Mutating an antibody Fv against a glutaredoxin domain-containing protein

Target, a glutaredoxin domain-containing protein from Candidatus Comchoanobacteraceae (possibly one domain of it): MSVKIVLYSKSHCPYCVYAANLLNDLNLSFEEVKLKNDYEAIQALVERTGMRTLPQIFINDQLIGGYDDLKGLHDSGELSKMVS

Starting Fv, with heavy (H:) and light (L:) chains each numbered sequentially: VH: DVQLQESGPSLVKPSQTLSLTCSVTGDSVTSKLRSWIRKFPGNRLEYMGFVNSEGRTGYNPSLKSRISITRDTSKNQYYLDLNSVTTEDTATYYCANGNFDYWGQGTLVTVSA VL: DIVLTQSPATLSVTPGNSVSLSCRASQSIEEYLHWYQQKSHESPRLLIKYANRLASGIPSRFSGSGSGTDFTLSINSVETEDFGMYFCQQDYDDVLTFGGGTKLEIK

Predicted complex (target, then binder):
């Protein structure tokens, strides 16, 4: 059973790079959606999530949060359970 | 065709809870992120917080757990509760969409003994 | 919190002349800067979004420019209906903040 991971990101976003690197280091496949200068898409994401900052990470269509949230789930071992 | 209209008391005593209602017409309250903003005497605007389509909230840290924003989808309304008010909470209170393209007309709330 | 500093606090102008209003951010907010007009006894009205995008229904005499920390609202050939307060606002992060405002008044 495959897990669906989506990373919303933009250019010149260090935490977006950190999130992508963490997922890659864990050999987790993900779709990256880059929102550079697509302010209507960014606003639509904000309306959906209530978050204004990037990255925004979804696992199986559920918002995890940003890099710190992903990192926290990883460090606690919870991420490995969510993706297995 | 979308309208936002604030309602509630114009006078609240210190230490009480300030409670306001925003009535939404021409749109579903859940279709957009809905927010509260206030304007103090002297023209300073302060973002207070939001509730989104799924009921997720976010609050300005300056309000330190005194604030609650809720909604009632059956009445097509969302609400502001601000606890333990002081005279420094005297302001005109606005409801608005999350991108601030539409604002209510505002309601002045005075906090006075 | 990101502080937005607007200058001047008051700007007196004769109708027909052009003006520029300044908003400076305490850190880079990229293009996440928006401008509002508020006339007496009215609610704020969105003028410019994302530094330079004119909002729907706003006359083309309004324009915005800048990015990063320095932003400008320009009004070409001020009309009598333009007098009032002008605010900038950022939504770069989750703690949205407003500038202190510039009052545009008749000279």
């Amino acid at each position: 059973m495959s897990v669906k991971i989506v990373l919303y990101s933009k250019s010149h976003c260090p935490y977006c790079v950190y999130a992508a690197n963490l997922l890659n280091d864990l050999n987790l496949s993900f779709e990256e959606v880059k929102l550079k200068n697509d302010y209507e898409a960014i606003q639509a994401l904000v309306e959906r999530t209530g978050m204004r900052t990037l990255p925004q990470i979804f696992i199986n269509d559920q918002l995890i949060g940003g890099y710190d949230d992903l990192k926290g789930l990883h460090d606690s071992g919870e991420l490995s359970k969510m993706v297995s | 065709d979308v309208q936002l209209q604030e309602s509630g008391p114009s006078l609240v005593k210190p230490s009480q809870t300030l409670s306001l209602t925003c009535s939404v017409t021409g749109d579903s309250v859940t279709s957009k992120l809905r927010s509260w903003i206030r304007k103090f005497p002297g023209n300073r605007l302060e973002y207070m917080g939001f509730v989104n389509s799924e009921g997720r909230t976010g609050y300005n840290p300056s309000l330190k757990s005194r604030i609650s924003i809720t909604r009632d989808t059956s009445k097509n309304q969302y609400y502001l509760d601000l606890n333990s008010v002081t005279t420094e909470d005297t302001a005109t209170y606005y409801c608005a969409n999350g991108n601030f393209d539409y604002w209510g007309q505002g309601t002045l709330v005075t906090v006075s003994a | 919190d990101i502080v937005l500093t607007q200058s001047p606090a008051t700007l007196s102008v004769t109708p027909g002349n052009s003006v520029s209003l300044s908003c400076r951010a305490s850190q880079s907010i990229e293009e996440y800067l928006h401008w509002y007009q508020q006339k007496s006894h009215e609610s704020p009205r969105l003028l410019i979004k994302y530094a330079n995008r004119l909002a729907s229904g706003i006359p083309s005499r309004f324009s915005g420019s800048g990015s990063g920390t320095d932003f400008t609202l320009s009004i070409n050939s001020v009309e009598t209906e333009d007098f009032g307060m002008y605010f900038c606002q950022q939504d770069y992060d989750d703690v949205l903040t407003f500038g202190g405002g510039t009052k545009l008044e008749i000279k």

However plausible they seem, all structures and binding effects here are computed predictions, not measurements.

1. What is the predicted net effect on binding when the parent, meaning the best design so far, acquires L:Asp93Tyr? Result: a net loss. In CDR-L3, L:Asp93 only grazes target Arg52 and Thr53, yet the tyrosine variant has no reliable pose. Such faint contacts do not explain the loss, though a negative charge near the arginine may help.

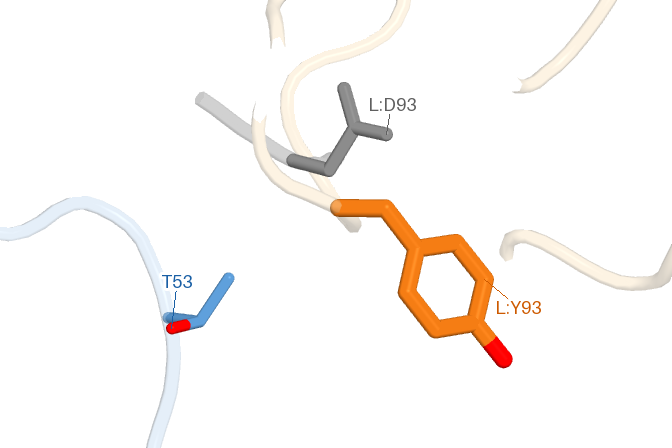
L:Asp93Tyr near target Thr53, with the old side chain gray, the new one orange and the target blue. Dashes in these pictures mark polar contacts in a single prediction; the text counts only contacts that most of the models share.

2. True or false: L:Tyr50Leu with L:Arg53Met would impair predicted recognition of the target? Result: true, recognition is predicted to suffer. Both original CDR-L2 residues rest against Tyr39, in a target helix, and the variant cannot be placed with confidence. Aliphatic side chains may suit that ring less well than flat aromatic or guanidinium groups, but neither mutation is tested alone.

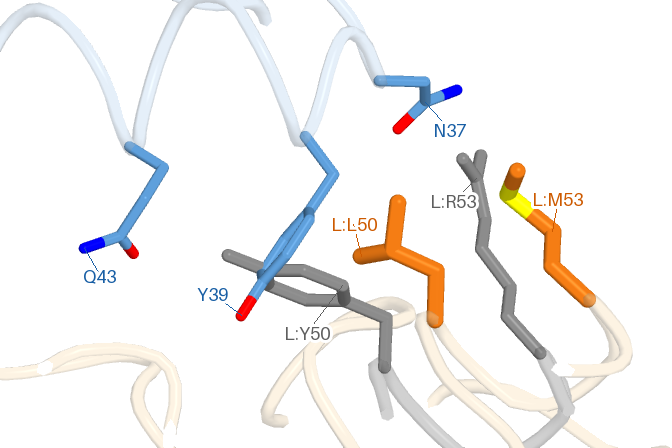
L:Tyr50Leu and L:Arg53Met with target Asn37, Tyr39 and Gln43.

3. Does L:Leu96Ser enhance predicted binding? Result: no, it reduces it. L:Leu96 in CDR-L3 lies against Arg52 in a target loop, and with serine the pose becomes uncertain. Arginine has a hydrocarbon stem beneath its charged tip, and a small polar residue probably covers it poorly.

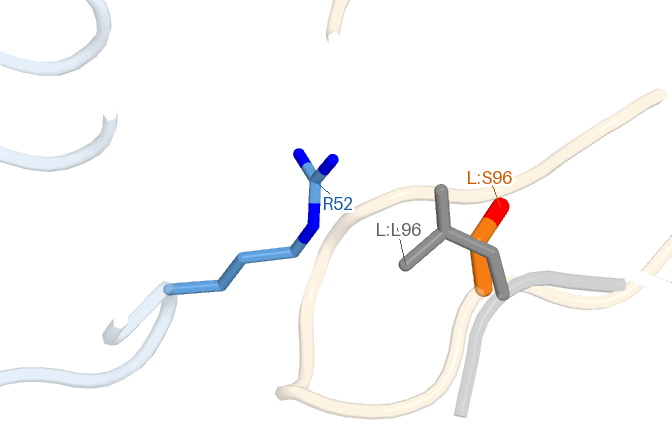
L:Leu96Ser beside target Arg52.

4. With L:Tyr32Phe, would the binder be expected to hold the target more firmly? Result: yes, more firmly. This CDR-L1 ring keeps its contact with target Tyr39 and now also meets Ile42. Removing the hydroxyl plausibly suits this hydrophobic patch. The variant becomes the parent.

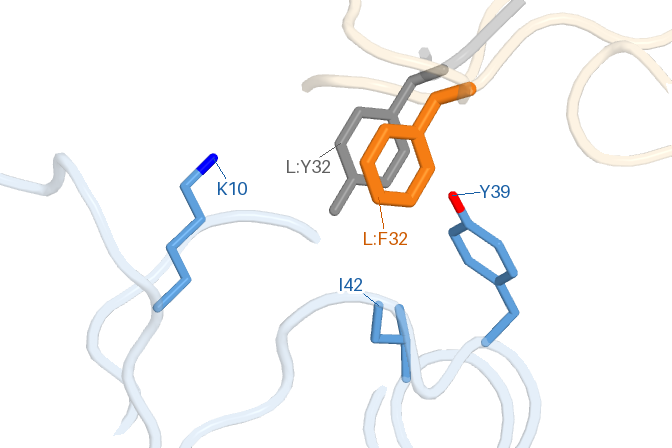
L:Tyr32Phe with target Lys10, Tyr39 and Ile42.

5. How does H:Phe50Ser compare with the parent in predicted affinity? Result: it falls far short. H:Phe50 in CDR-H2 covers Gly50 in a target loop, whereas the serine variant finds no dependable pose. Glycine leaves its backbone exposed, offering a surface that a broad ring can probably cover and serine cannot.

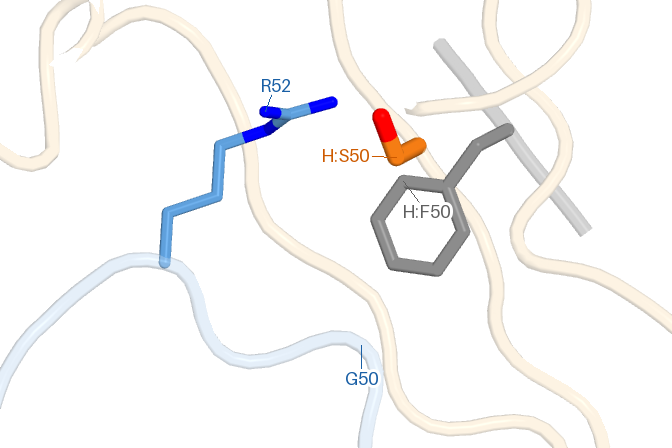
H:Phe50Ser with target Gly50 and Arg52.

6. What is the net effect of H:Leu33Asp on predicted binding? Result: a net loss. H:Leu33 in CDR-H1 nestles against target Val46 and Glu47, with a backbone hydrogen bond to Glu47. The aspartate variant docks differently, making a backbone hydrogen bond to target Tyr39 instead. Lost hydrophobic contact and repulsion from the glutamate are both plausible causes.

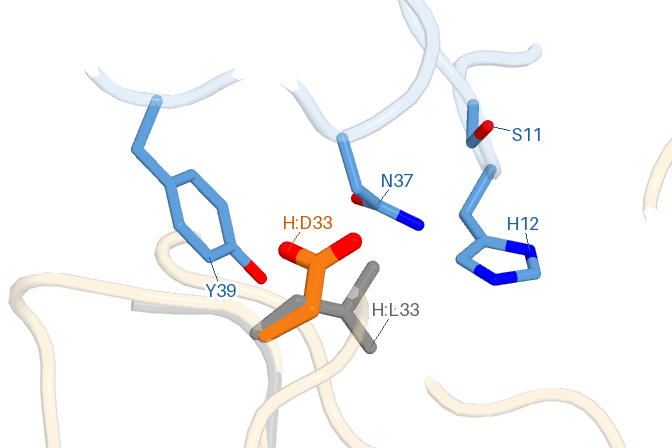
H:Leu33Asp, with the old binder laid onto the new pose, near target Ser11, His12, Asn37 and Tyr39.

7. True or false: H:Phe50Val with L:Glu30Asp would impair predicted recognition? Result: true, and severely. In the parent, H:Phe50 covers target Gly50, and L:Glu30 in CDR-L1 forms a salt bridge with target Lys10. The variant has no trustworthy pose. Both replacements are shorter and may fail to reach their partners, but their effects cannot be separated.

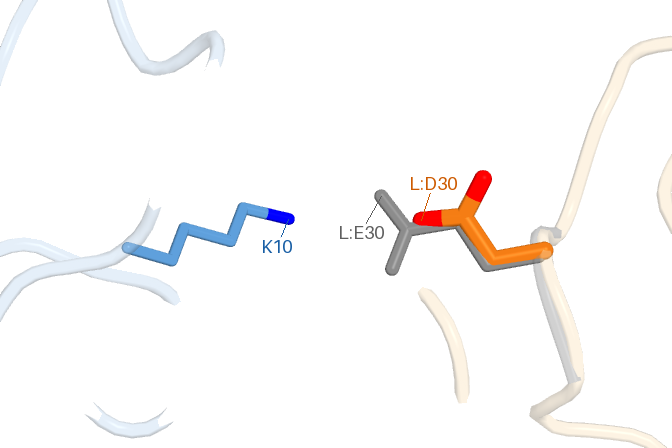
L:Glu30Asp near target Lys10, with the variant laid onto the earlier design's pose.

8. Does H:Lys32Arg with H:Asn52Ser enhance predicted binding? Result: yes, it does. In CDR-H1, the lysine hardly reaches target Glu47, while arginine lies against it and forms a salt bridge. In CDR-H2, serine keeps asparagine's hydrogen bond to the target Arg48 backbone and adds contact with Thr49.

Nearby, H:Ser53 and H:Glu54 gain hydrogen bonds to the backbones of target Glu47 and Arg48, respectively, although L:Phe32 loses touch with target Ile42. The smaller serine may let the loop settle closer to the helix, but the credit belongs to the pair. Both mutations are carried forward.

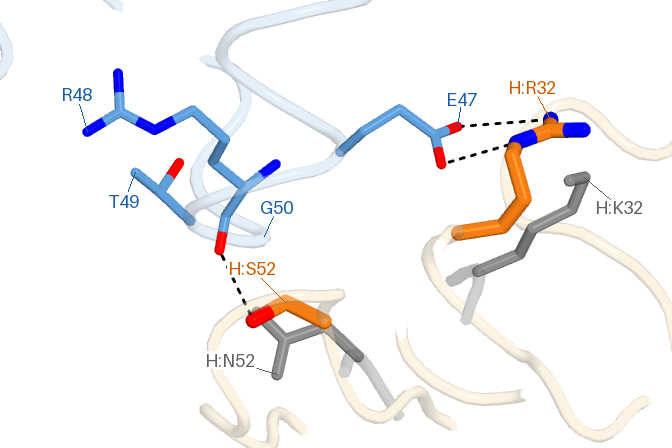
H:Asn52Ser and H:Lys32Arg with target Glu47, Arg48, Thr49 and Gly50.

9. With H:Arg56Tyr and L:Tyr50Arg, would the binder be expected to hold on more firmly? Result: yes, more firmly. H:Arg56 in CDR-H2 touches target Thr49 and Leu63. Tyrosine keeps these contacts, reaches Gln62 on the target strand and hydrogen-bonds to the Leu63 backbone. L:Arg50 rests on target Tyr39 as its predecessor did, while L:Arg53 loses that contact. The new contacts suggest H:Tyr56 matters, though it is not isolated. Both mutations join the parent.

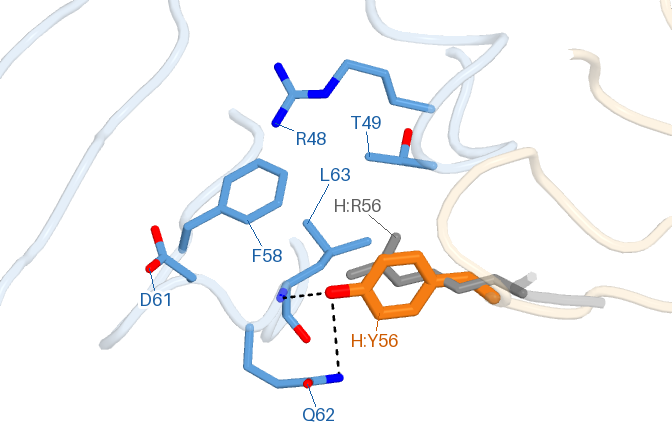
H:Arg56Tyr with target Thr49, Phe58, Gln62 and Leu63.

10. How does H:Ser52Asn with H:Tyr56Arg compare with the parent in predicted affinity? Result: it falls far short. These reversions remove the serine bonded to the target Arg48 backbone and the tyrosine bonded to the Leu63 backbone, and no convincing pose emerges. The starting design docks with both older residues, so their effect apparently depends on the surrounding sequence.

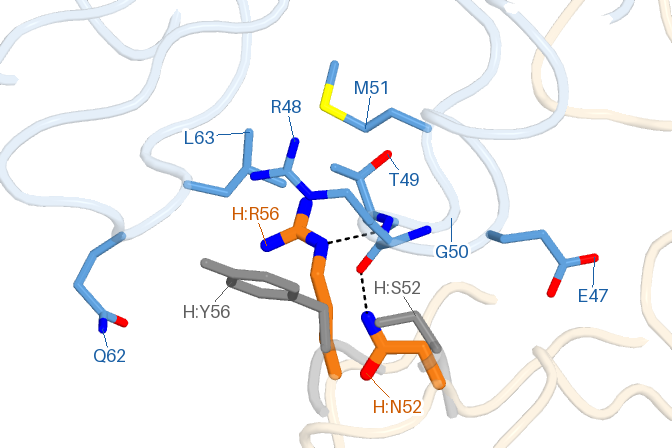
H:Tyr56Arg and H:Ser52Asn with target Arg48, Thr49, Gln62 and Leu63.

11. What is the predicted net effect of H:Phe50Leu with H:Tyr56Arg? Result: a large net loss in binding. Leucine still touches target Gly50. Arginine retains target Thr49 and Leu63 but loses Gln62 and the backbone hydrogen bond. Contact between H:Leu33 and target Val46, and a backbone hydrogen bond from H:Gly98 to target Arg52, appear without compensating. The loss of either ring could be responsible.

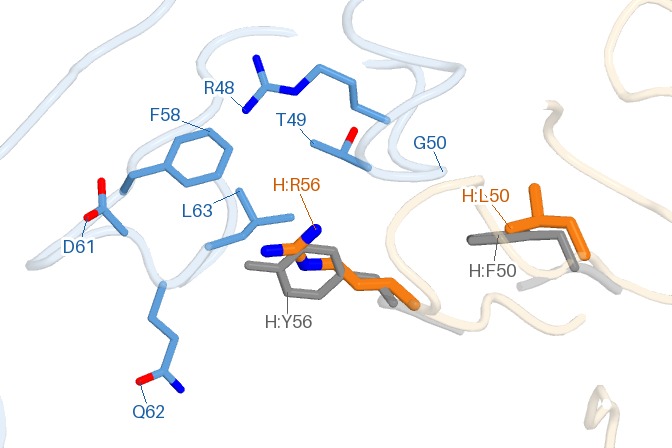
H:Tyr56Arg and H:Phe50Leu with target Thr49, Gly50, Gln62 and Leu63.

12. True or false: H:Ser52Gly would impair predicted recognition? Result: true, and severely. Serine bonds to the target Arg48 backbone and touches Thr49, while the glycine variant cannot be placed reliably. Glycine offers no side chain for hydrogen bonding and may also loosen CDR-H2, so smallness alone seems insufficient.

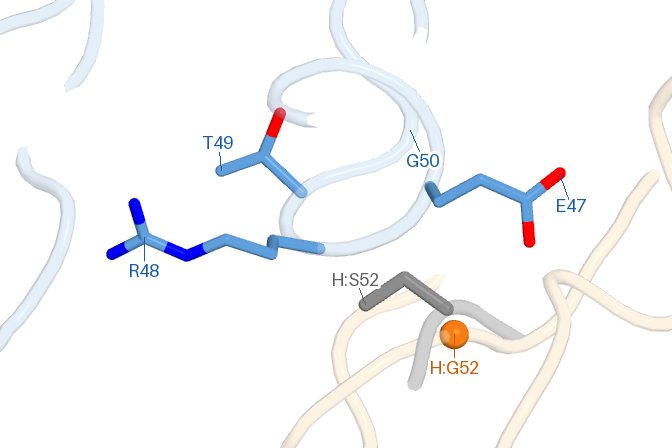
H:Ser52Gly near target Arg48 and Thr49, with the variant laid onto the earlier design's pose.

13. Does L:Leu96Asp enhance predicted binding? Result: no, it greatly reduces it. Aspartate trades leucine's packing against target Arg52 for a salt bridge, and L:Asp93 gains a backbone hydrogen bond to that arginine. However, L:Asp91 loses its own salt bridge to it. The new acid seems merely to replace an existing partner while giving up hydrophobic cover, consistent with step 3.

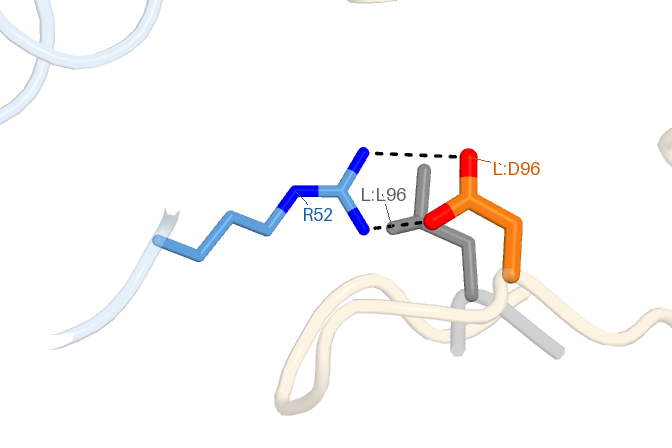
L:Leu96Asp beside target Arg52.

14. With H:Leu33Trp, would the binder be expected to hold on more firmly? Result: no, much less firmly. Leucine's packing and backbone hydrogen bond with target Glu47 give way to a different pose, with tryptophan against target Ser11 and Asn37. Taken with step 6, this suggests a site suited to a medium-sized hydrophobic residue.

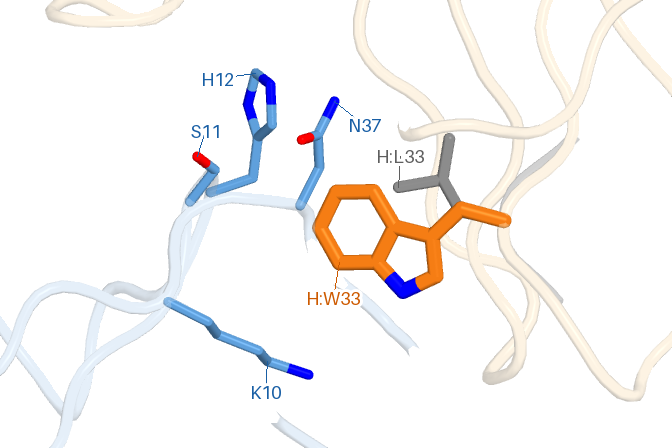
H:Leu33Trp, with the old binder laid onto the new pose, near target Lys10, Ser11, His12 and Asn37.

15. How does H:Ser52Glu with L:Phe32Tyr compare with the parent in predicted affinity? Result: it falls far short. The parent has H:Ser52 against target Arg48 and Thr49, and L:Phe32 against target Tyr39; the variant's pose is uncertain. A long acid may crowd serine's niche, while tyrosine undoes step 4. Either or both may contribute.

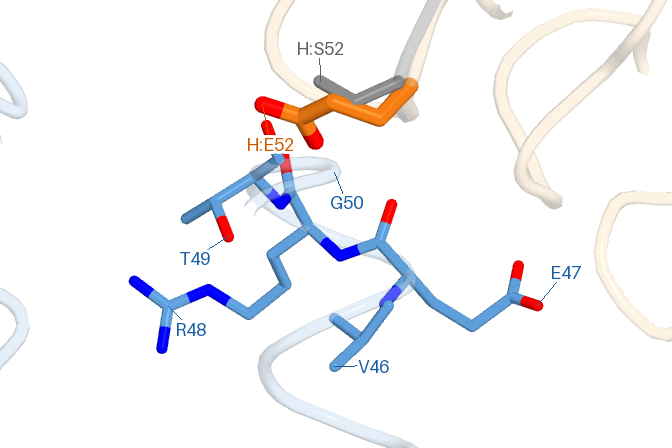
H:Ser52Glu near target Glu47, Arg48 and Thr49, with the variant laid onto the earlier design's pose.

16. What is the net effect of L:Asp91Thr on predicted binding? Result: a large net loss. L:Asp91 in CDR-L3 lies against target Arg52 and forms a salt bridge with it. Neutral threonine cannot pair with that charge, and no reliable pose remains. As in step 13, losing this particular bridge appears costly.

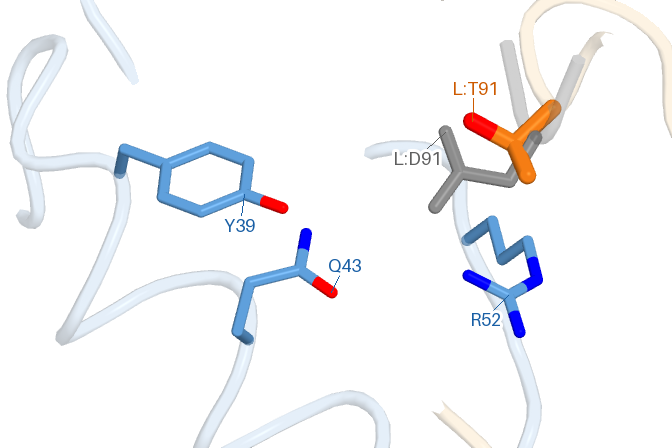
L:Asp91Thr near target Tyr39, Gln43 and Arg52, with the variant laid onto the earlier design's pose.

17. True or false: H:Arg32Gly with H:Tyr56Arg would impair predicted recognition? Result: true, and severely. Glycine gives up the salt bridge and only brushes target Glu47. H:Arg56 again keeps target Thr49 and Leu63 but loses Gln62 and the backbone hydrogen bond. Steps 10 and 11 share this reversion and also fare badly, which casts suspicion on it, although it always has a companion mutation.

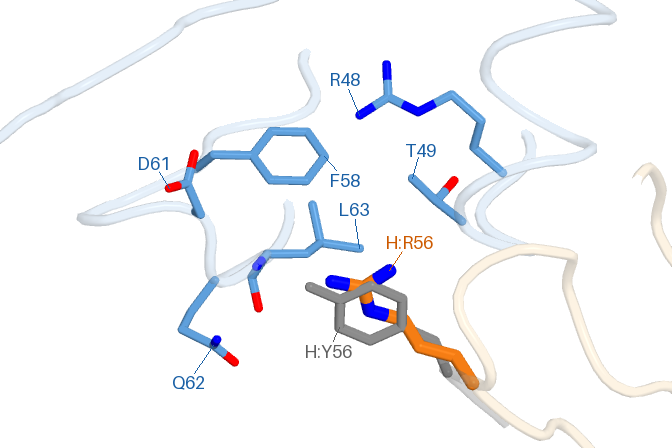
H:Tyr56Arg with target Thr49, Phe58, Gln62 and Leu63.

18. Does H:Ser53Thr enhance predicted binding? Result: yes, it does. In CDR-H2, threonine preserves serine's hydrogen bonding to the target Glu47 backbone, through both main chain and side chain, and now packs against that residue too. Its extra methyl group probably adds contact without disturbing the polar fit. This variant becomes the parent.

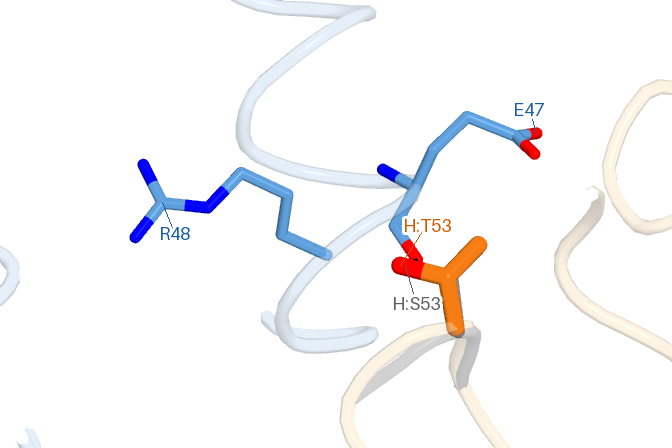
H:Ser53Thr with target Glu47 and Arg48.

The best design overall is that of step 18, carrying H:Lys32Arg, H:Asn52Ser, H:Ser53Thr, H:Arg56Tyr, L:Tyr32Phe and L:Tyr50Arg. It is predicted to bind far better than the start, with a confidently modelled interface.

Final sequence: VH: DVQLQESGPSLVKPSQTLSLTCSVTGDSVTSRLRSWIRKFPGNRLEYMGFVSTEGYTGYNPSLKSRISITRDTSKNQYYLDLNSVTTEDTATYYCANGNFDYWGQGTLVTVSA VL: DIVLTQSPATLSVTPGNSVSLSCRASQSIEEFLHWYQQKSHESPRLLIKRANRLASGIPSRFSGSGSGTDFTLSINSVETEDFGMYFCQQDYDDVLTFGGGTKLEIK

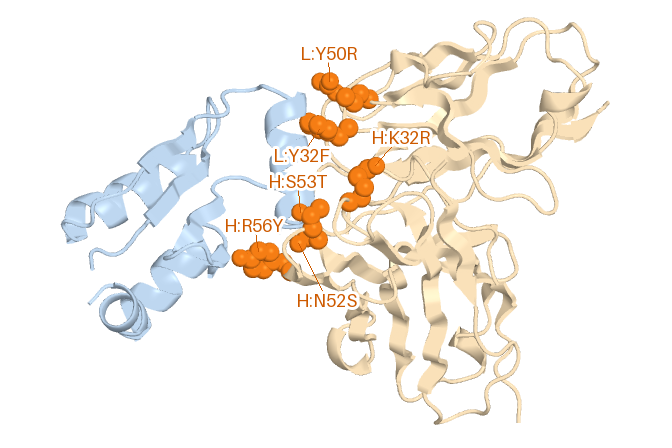
The final complex, with the target pale blue, the binder pale orange and side chains that differ from the start as orange spheres.

The predictions favor a heavy chain fitted closely to the target helix at Glu47, Arg48 and Thr49. Small hydroxyl-bearing residues, H:Ser52 and H:Thr53, bond to its backbone, while H:Arg32 and H:Glu54 pair with the charges of Glu47 and Arg48. Medium-sized, hydrophobic H:Leu33 sits against Glu47. Aromatic rings appear best alongside, with H:Phe50 over target Gly50 and H:Tyr56 against target Thr49 and Leu63.

At target Arg52, the predictions favor an acid at L:91 and hydrophobic cover from L:Leu96, supported by hydrogen bonds from L:Asp94 and H:Gly98. Target Tyr39 is met by flat groups, L:Phe32 and L:Arg50.

The predictions argue against shrinking H:Phe50, removing the side chain of H:Ser52, putting an acid or a bulky ring at H:33 or tyrosine at L:93, neutralizing L:Asp91, and making L:96 polar, even to gain a salt bridge. Returning H:56 to arginine also looks unfavorable, though that evidence comes only from paired mutations.